Designing a minibinder against a nuclear transport factor 2 family protein

The target, a nuclear transport factor 2 family protein from Hyphomicrobiales: MPMFEDQIWRSEERLWLEGPAAYGELLHELCVMVFPAPVGILQGDAIIESLRGVPRWQGVTMTDKLLREPNSDTAMLAYKAEGRRQGSPPYHAYCSSSYVRRGDRWQMTHHQQTPAG

The starting minibinder, 85 residues long: SEEEKIYRRIFDLLTKNGIITEEDLKNATEELLREKAKEALKEKPTKKELKIFHRYVVLNGMRGGMPYADKMERLAEIMLEEAPD

Co-folded model of the target and the binder:
């Protein structure tokens, strides 16, 4: 349904722009995030704790958006992000994410960023 | 966590102790960042601590919009490169 796709893309946007409370709402407990070295793989409490005291992105634009549904309870996203921030050039990355349905909510299970320059 | 305390201590050394200011970051050149790194290294952080600091600076840049994040990342790289073993 188009409405759940809008919910998922809105959740993706919130995870760029908002802080720990949104992560507590939107992340599956088994979520894994993957970043280039030296950061590497984040999981569990480290995902949310890494946000404490850190300003979030001032804006994000997602282009080249693609959503796939291997089944009715699973969604996979791919997109290009432009993250806007103060005093530095915009951050560009190709991103992938996955979500699973838990009741009437969708929670992120995976996110990966590949910097695009 | 212990790593977050290390990150915070070095970040505060750089910012709250006045080694580097927002104005420095706004106008930073490679030469200025190397000068500031040298000043910060007088406090003798260990190589292990600087690896942790660098990782958290990069993480914060990828998780959020820290002001002048590219300049902070370069500064952290220089400090790690130039620290004695």
């Amino acid at each position: 349904m188009p409405m759940f796709e809008d919910q998922i893309w809105r959740s993706e946007e919130r995870l760029w722009l908002e802080g720990p409370a949104a992560y507590g709402e939107l992340l599956h407990e088994l979520c894994v995030m993957v970043f280039p070295a030296p950061v590497g793989i984040l999981q569990g409490d480290a995902i949310i704790e890494s946000l404490r005291g850190v300003p979030r992105w001032q804006g994000v634009t997602m282009t080249d958006k693609l959503l796939r549904e291997p089944n009715s309870d699973t969604a996979m996203l791919a997109y290009k992000a432009e993250g806007r921030r103060q005093g530095s050039p915009p951050y560009h990355a190709y991103c992938s994410s996955s979500y699973v349905r838990r009741g009437d909510r969708w929670q992120m299970t995976h996110h990966q960023q590949t910097p695009a320059g | 966590s212990e790593e977050e305390k290390i990150y915070r201590r070095i970040f505060d050394l750089l910012t709250k102790n006045g080694i580097i200011t927002e104005e420095d970051l706004k106008n930073a050149t490679e030469e200025l960042l190397r000068e500031k790194a040298k000043e910060a290294l007088k406090e003798k952080p260990t190589k292990k601590e600087l690896k942790i600091f660098h990782r958290y600076v990069v993480l914060n840049g990828m998780r959020g919009g820290m002001p002048y994040a590219d300049k902070m990342e370069r500064l952290a790289e220089i400090m790690l490169e130039e620290a004695p073993d």

The site combined a largely nonpolar patch of the target (Phe35, Pro36, Pro38, Val39), a helix carrying Ile47, Ser50 and Leu51, and loops around Val54 to Trp57 and Arg85 to Ser88. The binder covered it with helix 4, the following loop and the start of helix 5. All structures and binding effects described here were computed, and none was measured. Each design was compared with its parent, the best design up to that point.

1. Arg55Lys was predicted to improve binding. In binder helix 4, the arginine had packed against target Pro38 and Val39 and hydrogen-bonded to their backbone. Lysine kept the positive charge but held only the contact with Pro38. These losses did not explain the gain, though they suggested that the hydrogen bonds were dispensable. This design became the parent.

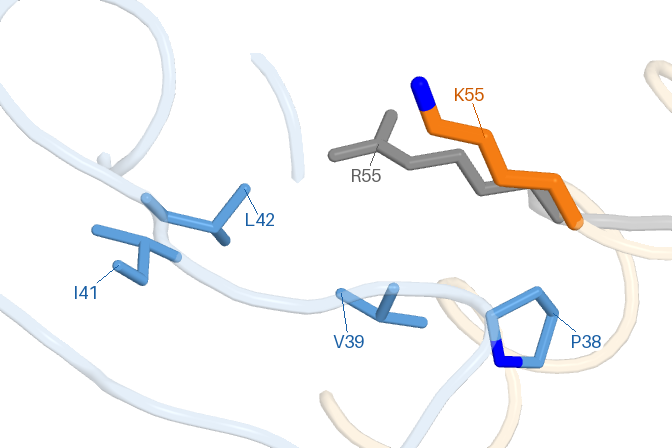
Arg55Lys beside target Pro38, Val39, Ile41 and Leu42, with the old side chain gray, the new one orange and target residues blue. Only one of the repeated predictions is pictured each time, with dashes for its possible hydrogen bonds; the description keeps to bonds found in a majority of the models.

2. Glu39Lys left predicted binding about the same. Neither residue, in binder helix 3, made a lasting contact with the target, which probably explained why reversing the charge mattered so little. The parent kept its glutamate.

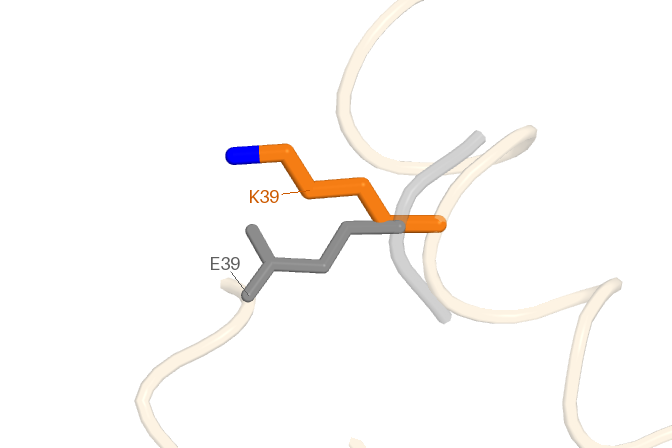
Glu39Lys, with no target residue near enough to be drawn.

3. Ala69Ile was predicted to boost binding. At the start of binder helix 5, isoleucine preserved alanine's backbone hydrogen bond to target Ser88 and added packing against Arg85. Although arginine is charged at its tip, its hydrocarbon stem can support a nonpolar neighbor, a plausible source of the gain. Binder Asp70 also reached target Pro89, while binder Gly65 lost its backbone bond to Arg56 and Met66 left target Val54 and Pro55. The mutation was carried forward.

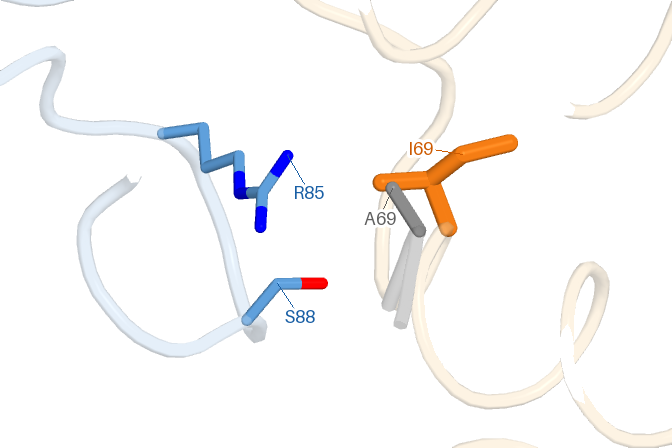
Ala69Ile with target Arg85 and Ser88.

4. Gly64Tyr ranked far worse. The glycine, in the binder loop after helix 4, had only grazed target Val54 to Trp57 and Arg85. With tyrosine, the complex could not be modelled reliably. The loop may have lacked room for a ring, or needed backbone angles that glycine adopts most easily. Glycine stayed.

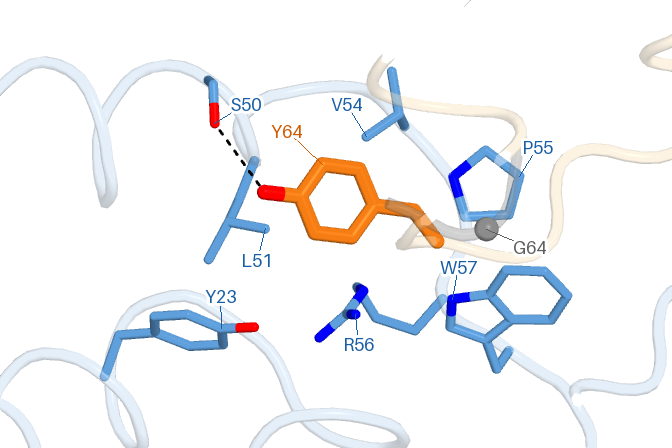
Gly64Tyr among target Tyr23, Ser50, Leu51 and Val54 to Trp57.

5. Arg63Met was predicted to diminish binding sharply. From the end of binder helix 4, arginine had hydrogen-bonded to target Tyr23, Ser50 and the backbone of Ile47, while packing against Phe35, Ser50 and Leu51. Methionine packed against Tyr23, Phe35 and Leu51 and still bonded through its backbone, but made none of the side-chain hydrogen bonds. Their loss seemed to outweigh any relief from removing a positive charge near target Arg56. The mutation was discarded.

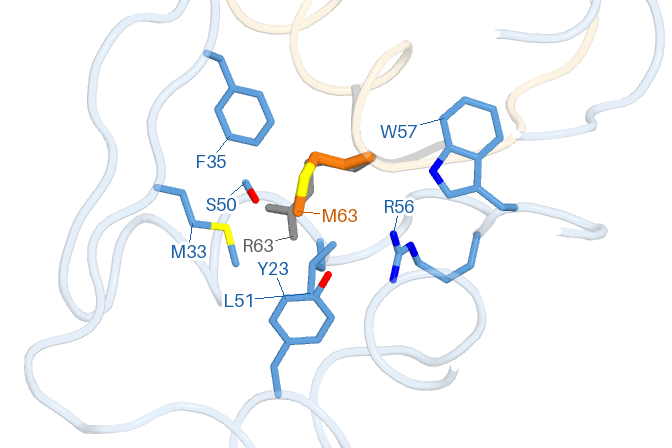
Arg63Met with target Tyr23, Met33, Phe35, Ser50, Leu51, Arg56 and Trp57.

6. With Asn60Glu, the design ranked much worse. Both side chains packed against target Val54 from binder helix 4, and the neighboring binder Gly61 even gained a backbone bond to target Arg85. The contacts therefore gave no clear reason, although a longer, charged residue may have fitted poorly beside valine. Asparagine was retained.

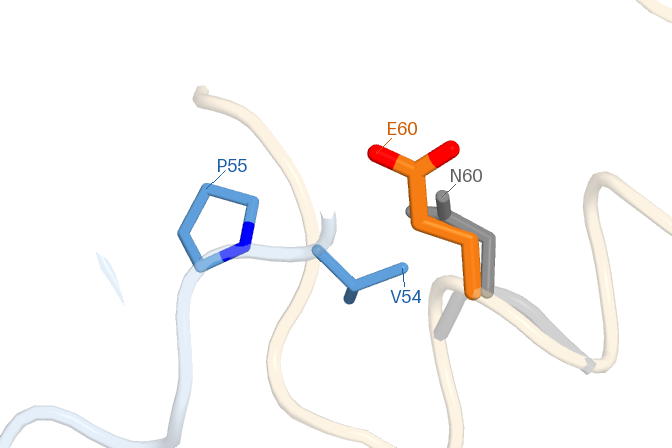
Asn60Glu next to target Val54 and Pro55.

7. Gly65Lys was predicted to impair binding severely. This glycine in the binder loop had formed a backbone-to-backbone hydrogen bond with target Pro55, and the lysine variant gave no trustworthy placement on the target. Such a close approach of the two chains may have depended on glycine's small size and flexibility. The parent was unchanged.

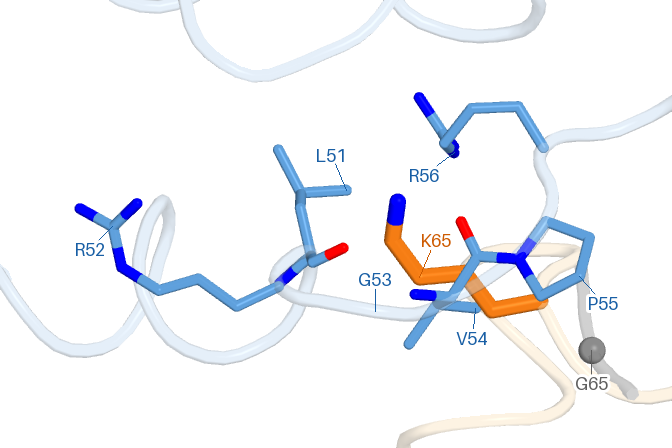
Gly65Lys, superimposed on the parent's pose, with target Leu51 to Arg56.

8. Asn60Pro ranked far below the parent and was dropped. Where asparagine had rested against target Val54, proline left the whole binding arrangement uncertain. Proline lacks the backbone amide hydrogen that a helix uses, so it may have distorted binder helix 4. Together with the glutamate result, this suggested a position sensitive to local geometry.

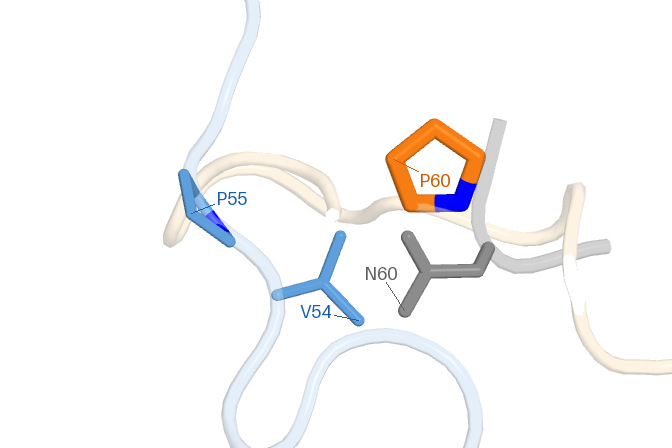
Asn60Pro, overlaid on the parent's pose, near target Val54 and Pro55.

9. For Arg63Ile, the prediction was greatly diminished binding. Isoleucine kept the packing against target Leu51 and made backbone bonds to Arg56 and Trp57, but lost arginine's hydrogen bonds to Tyr23, Ile47 and Ser50. Binder Met66 regained target Val54 and Pro55, evidently without compensating. As with methionine, the missing polar tip was the likely cause, and arginine remained.

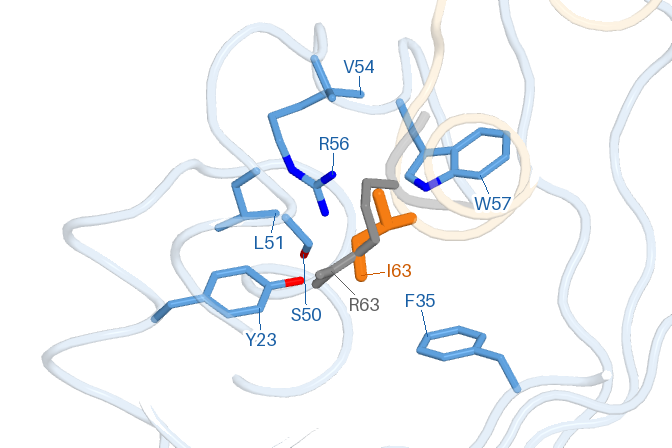
Arg63Ile with target Tyr23, Phe35, Ser50, Leu51, Val54, Arg56 and Trp57.

10. Glu4Leu ranked better. In binder helix 1, glutamate had placed a negative charge near target Glu49, whereas leucine packed against Glu49 and Ser50. The mutation probably traded repulsion for a useful contact. Helix 4 of the binder also adjusted: Lys55 reached target Val39, Tyr56 met Ser50, and Leu59 exchanged Ser50 for Phe35. Binder Arg63 gave up target Tyr23 and Phe35, suggesting that those contacts were optional. This design became the new parent.

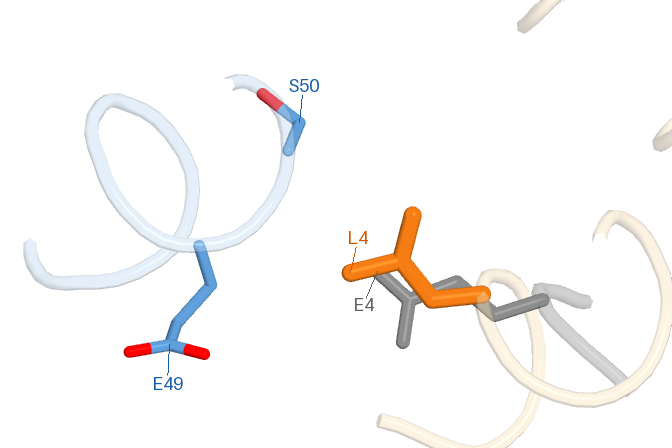
Glu4Leu beside target Glu49 and Ser50.

11. Met62Phe made little difference to predicted binding. Both residues, in binder helix 4, packed against target Phe35, Pro36, Val39 and Tyr91, although the variant lost a backbone hydrogen bond to Gln113. This hydrophobic patch apparently accepted either a flexible chain or a ring. The parent kept methionine.

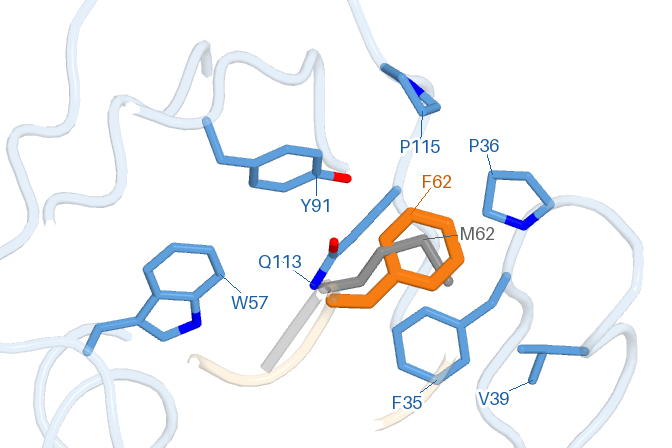
Met62Phe with target Phe35, Pro36, Val39, Trp57, Tyr91, Gln113 and Pro115.

12. Arg63Phe was predicted to impair binding greatly. The ring packed against target Met33, Phe35, Ile47 and Leu51, but could not reproduce arginine's hydrogen bonds to Ser50 and the Ile47 backbone. Binder Tyr56 also lost target Ser50. Broader nonpolar contact seemed a poor substitute for satisfying these polar groups, and the mutation was set aside.

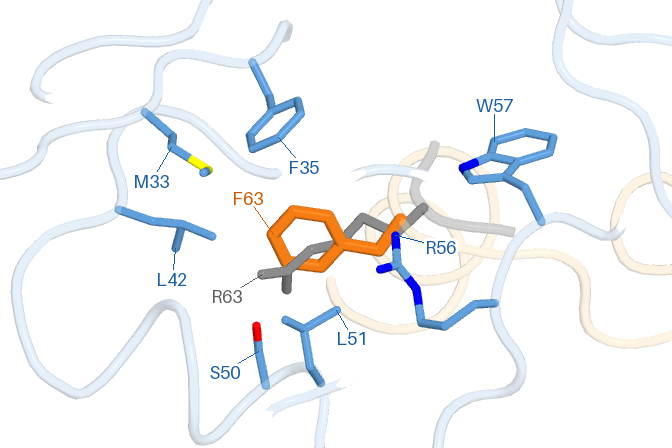
Arg63Phe among target Met33, Phe35, Leu42, Ser50, Leu51, Arg56 and Trp57.

13. Tyr56Phe ranked about level with the parent. Either ring packed against target Ser50 from binder helix 4, so the hydroxyl appeared to contribute little. Tyrosine was left in place.

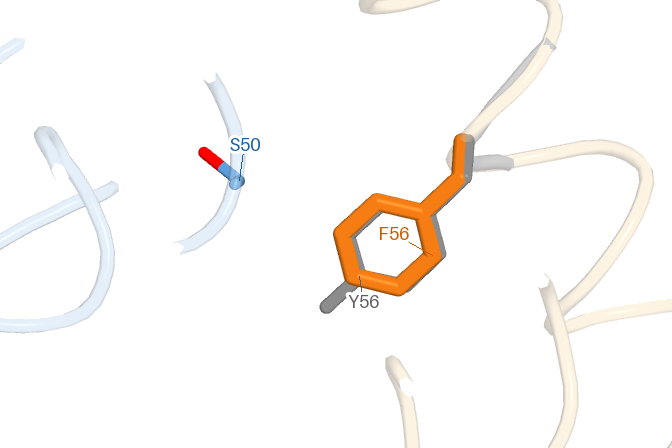
Tyr56Phe against target Ser50.

14. Leu59Phe produced a design that ranked far worse. Leucine, in binder helix 4, had fitted against target Phe35, Val39 and Leu42. Phenylalanine kept these contacts and extended to Ser50 and Leu51. However, binder Arg63 lost its bonds to target Ile47 and Ser50 and shifted toward Leu15, Trp16 and Tyr23, while binder Lys55 left target Pro38. The larger ring probably crowded the arginine out of position. Leucine stayed.

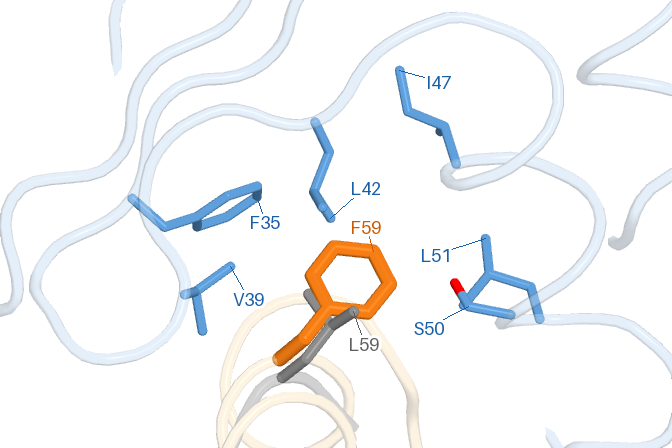
Leu59Phe with target Phe35, Val39, Leu42, Ile47, Ser50 and Leu51.

15. Pro67Val had essentially no effect on predicted binding. Valine took over proline's packing against target Gln86 from the binder loop, while binder Tyr68 lost its backbone bond to that glutamine. Neither this bond nor proline's rigidity appeared essential. The mutation was not adopted.

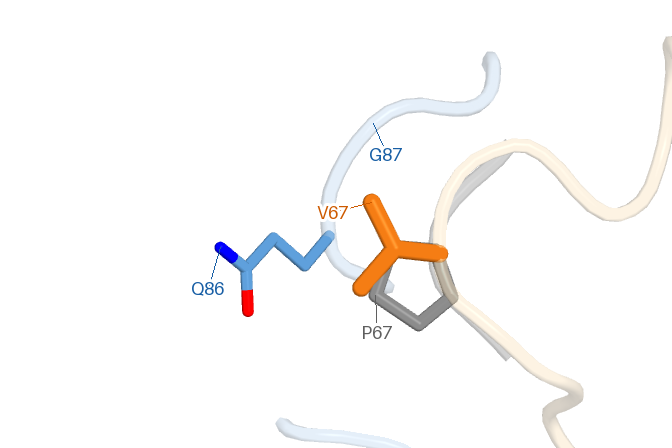
Pro67Val beside target Gln86 and Gly87.

16. Arg63Ile, now in the parent carrying Leu4, was again predicted to diminish binding strongly. Isoleucine packed against target Phe35, Ser50 and Leu51 and preserved the backbone bonds to Arg56 and Trp57. The hydrogen bonds to Ile47 and Ser50 disappeared, as did the contact of binder Tyr56 with target Ser50. Losing those hydrogen bonds was common to every replacement at this position, making it the likeliest explanation. Arginine was kept.

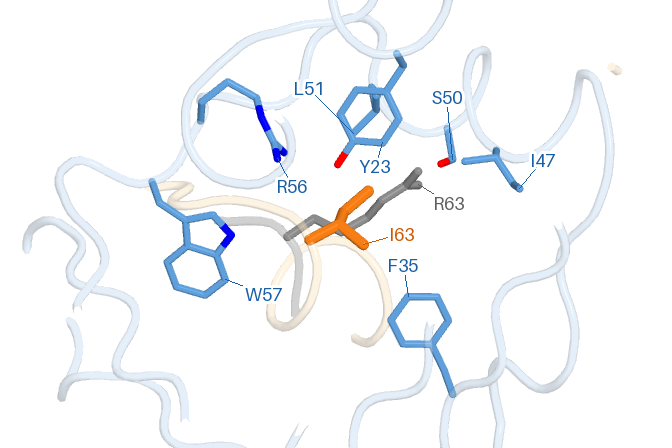
Arg63Ile with target Tyr23, Phe35, Ile47, Ser50, Leu51, Arg56 and Trp57.

The best design overall was design 10, carrying Glu4Leu + Arg55Lys + Ala69Ile. It ranked far better than the start, and its interface was modelled with confidence.

Its sequence: SEELKIYRRIFDLLTKNGIITEEDLKNATEELLREKAKEALKEKPTKKELKIFHKYVVLNGMRGGMPYIDKMERLAEIMLEEAPD

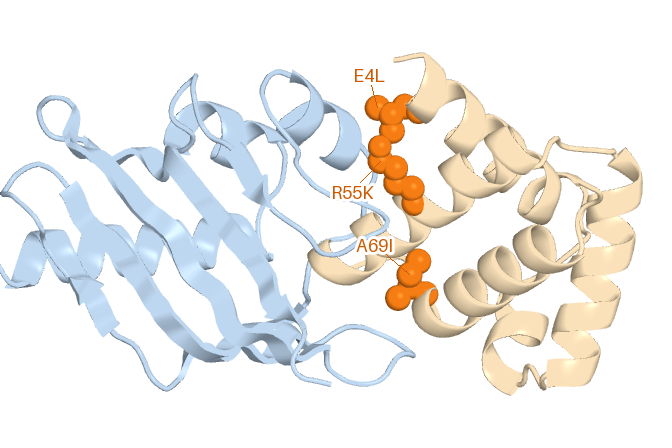
The final complex, with the target pale blue, the binder pale orange and the side chains that differ from the start shown as orange spheres.

For this target, the predictions favored an interface centered on binder helix 4, with Arg63 hydrogen-bonding to target Ser50 and the Ile47 backbone. Beside it, they favored leucine at binder position 59 and methionine or phenylalanine at 62 to cover the patch around target Phe35 and Val39, with asparagine at 60 against target Val54. The following binder loop ranked best with glycines at 64 and 65. At the edges, the preferred binder residues were leucine at 4 near target Glu49, isoleucine at 69 against target Arg85, and lysine over arginine at 55. Binder positions 39, 56 and 67 tolerated the replacements tried. The predictions argued against a nonpolar residue at 63, a bulky ring at 59, glutamate or proline at 60, large side chains in place of the loop glycines, and a negative charge facing target Glu49.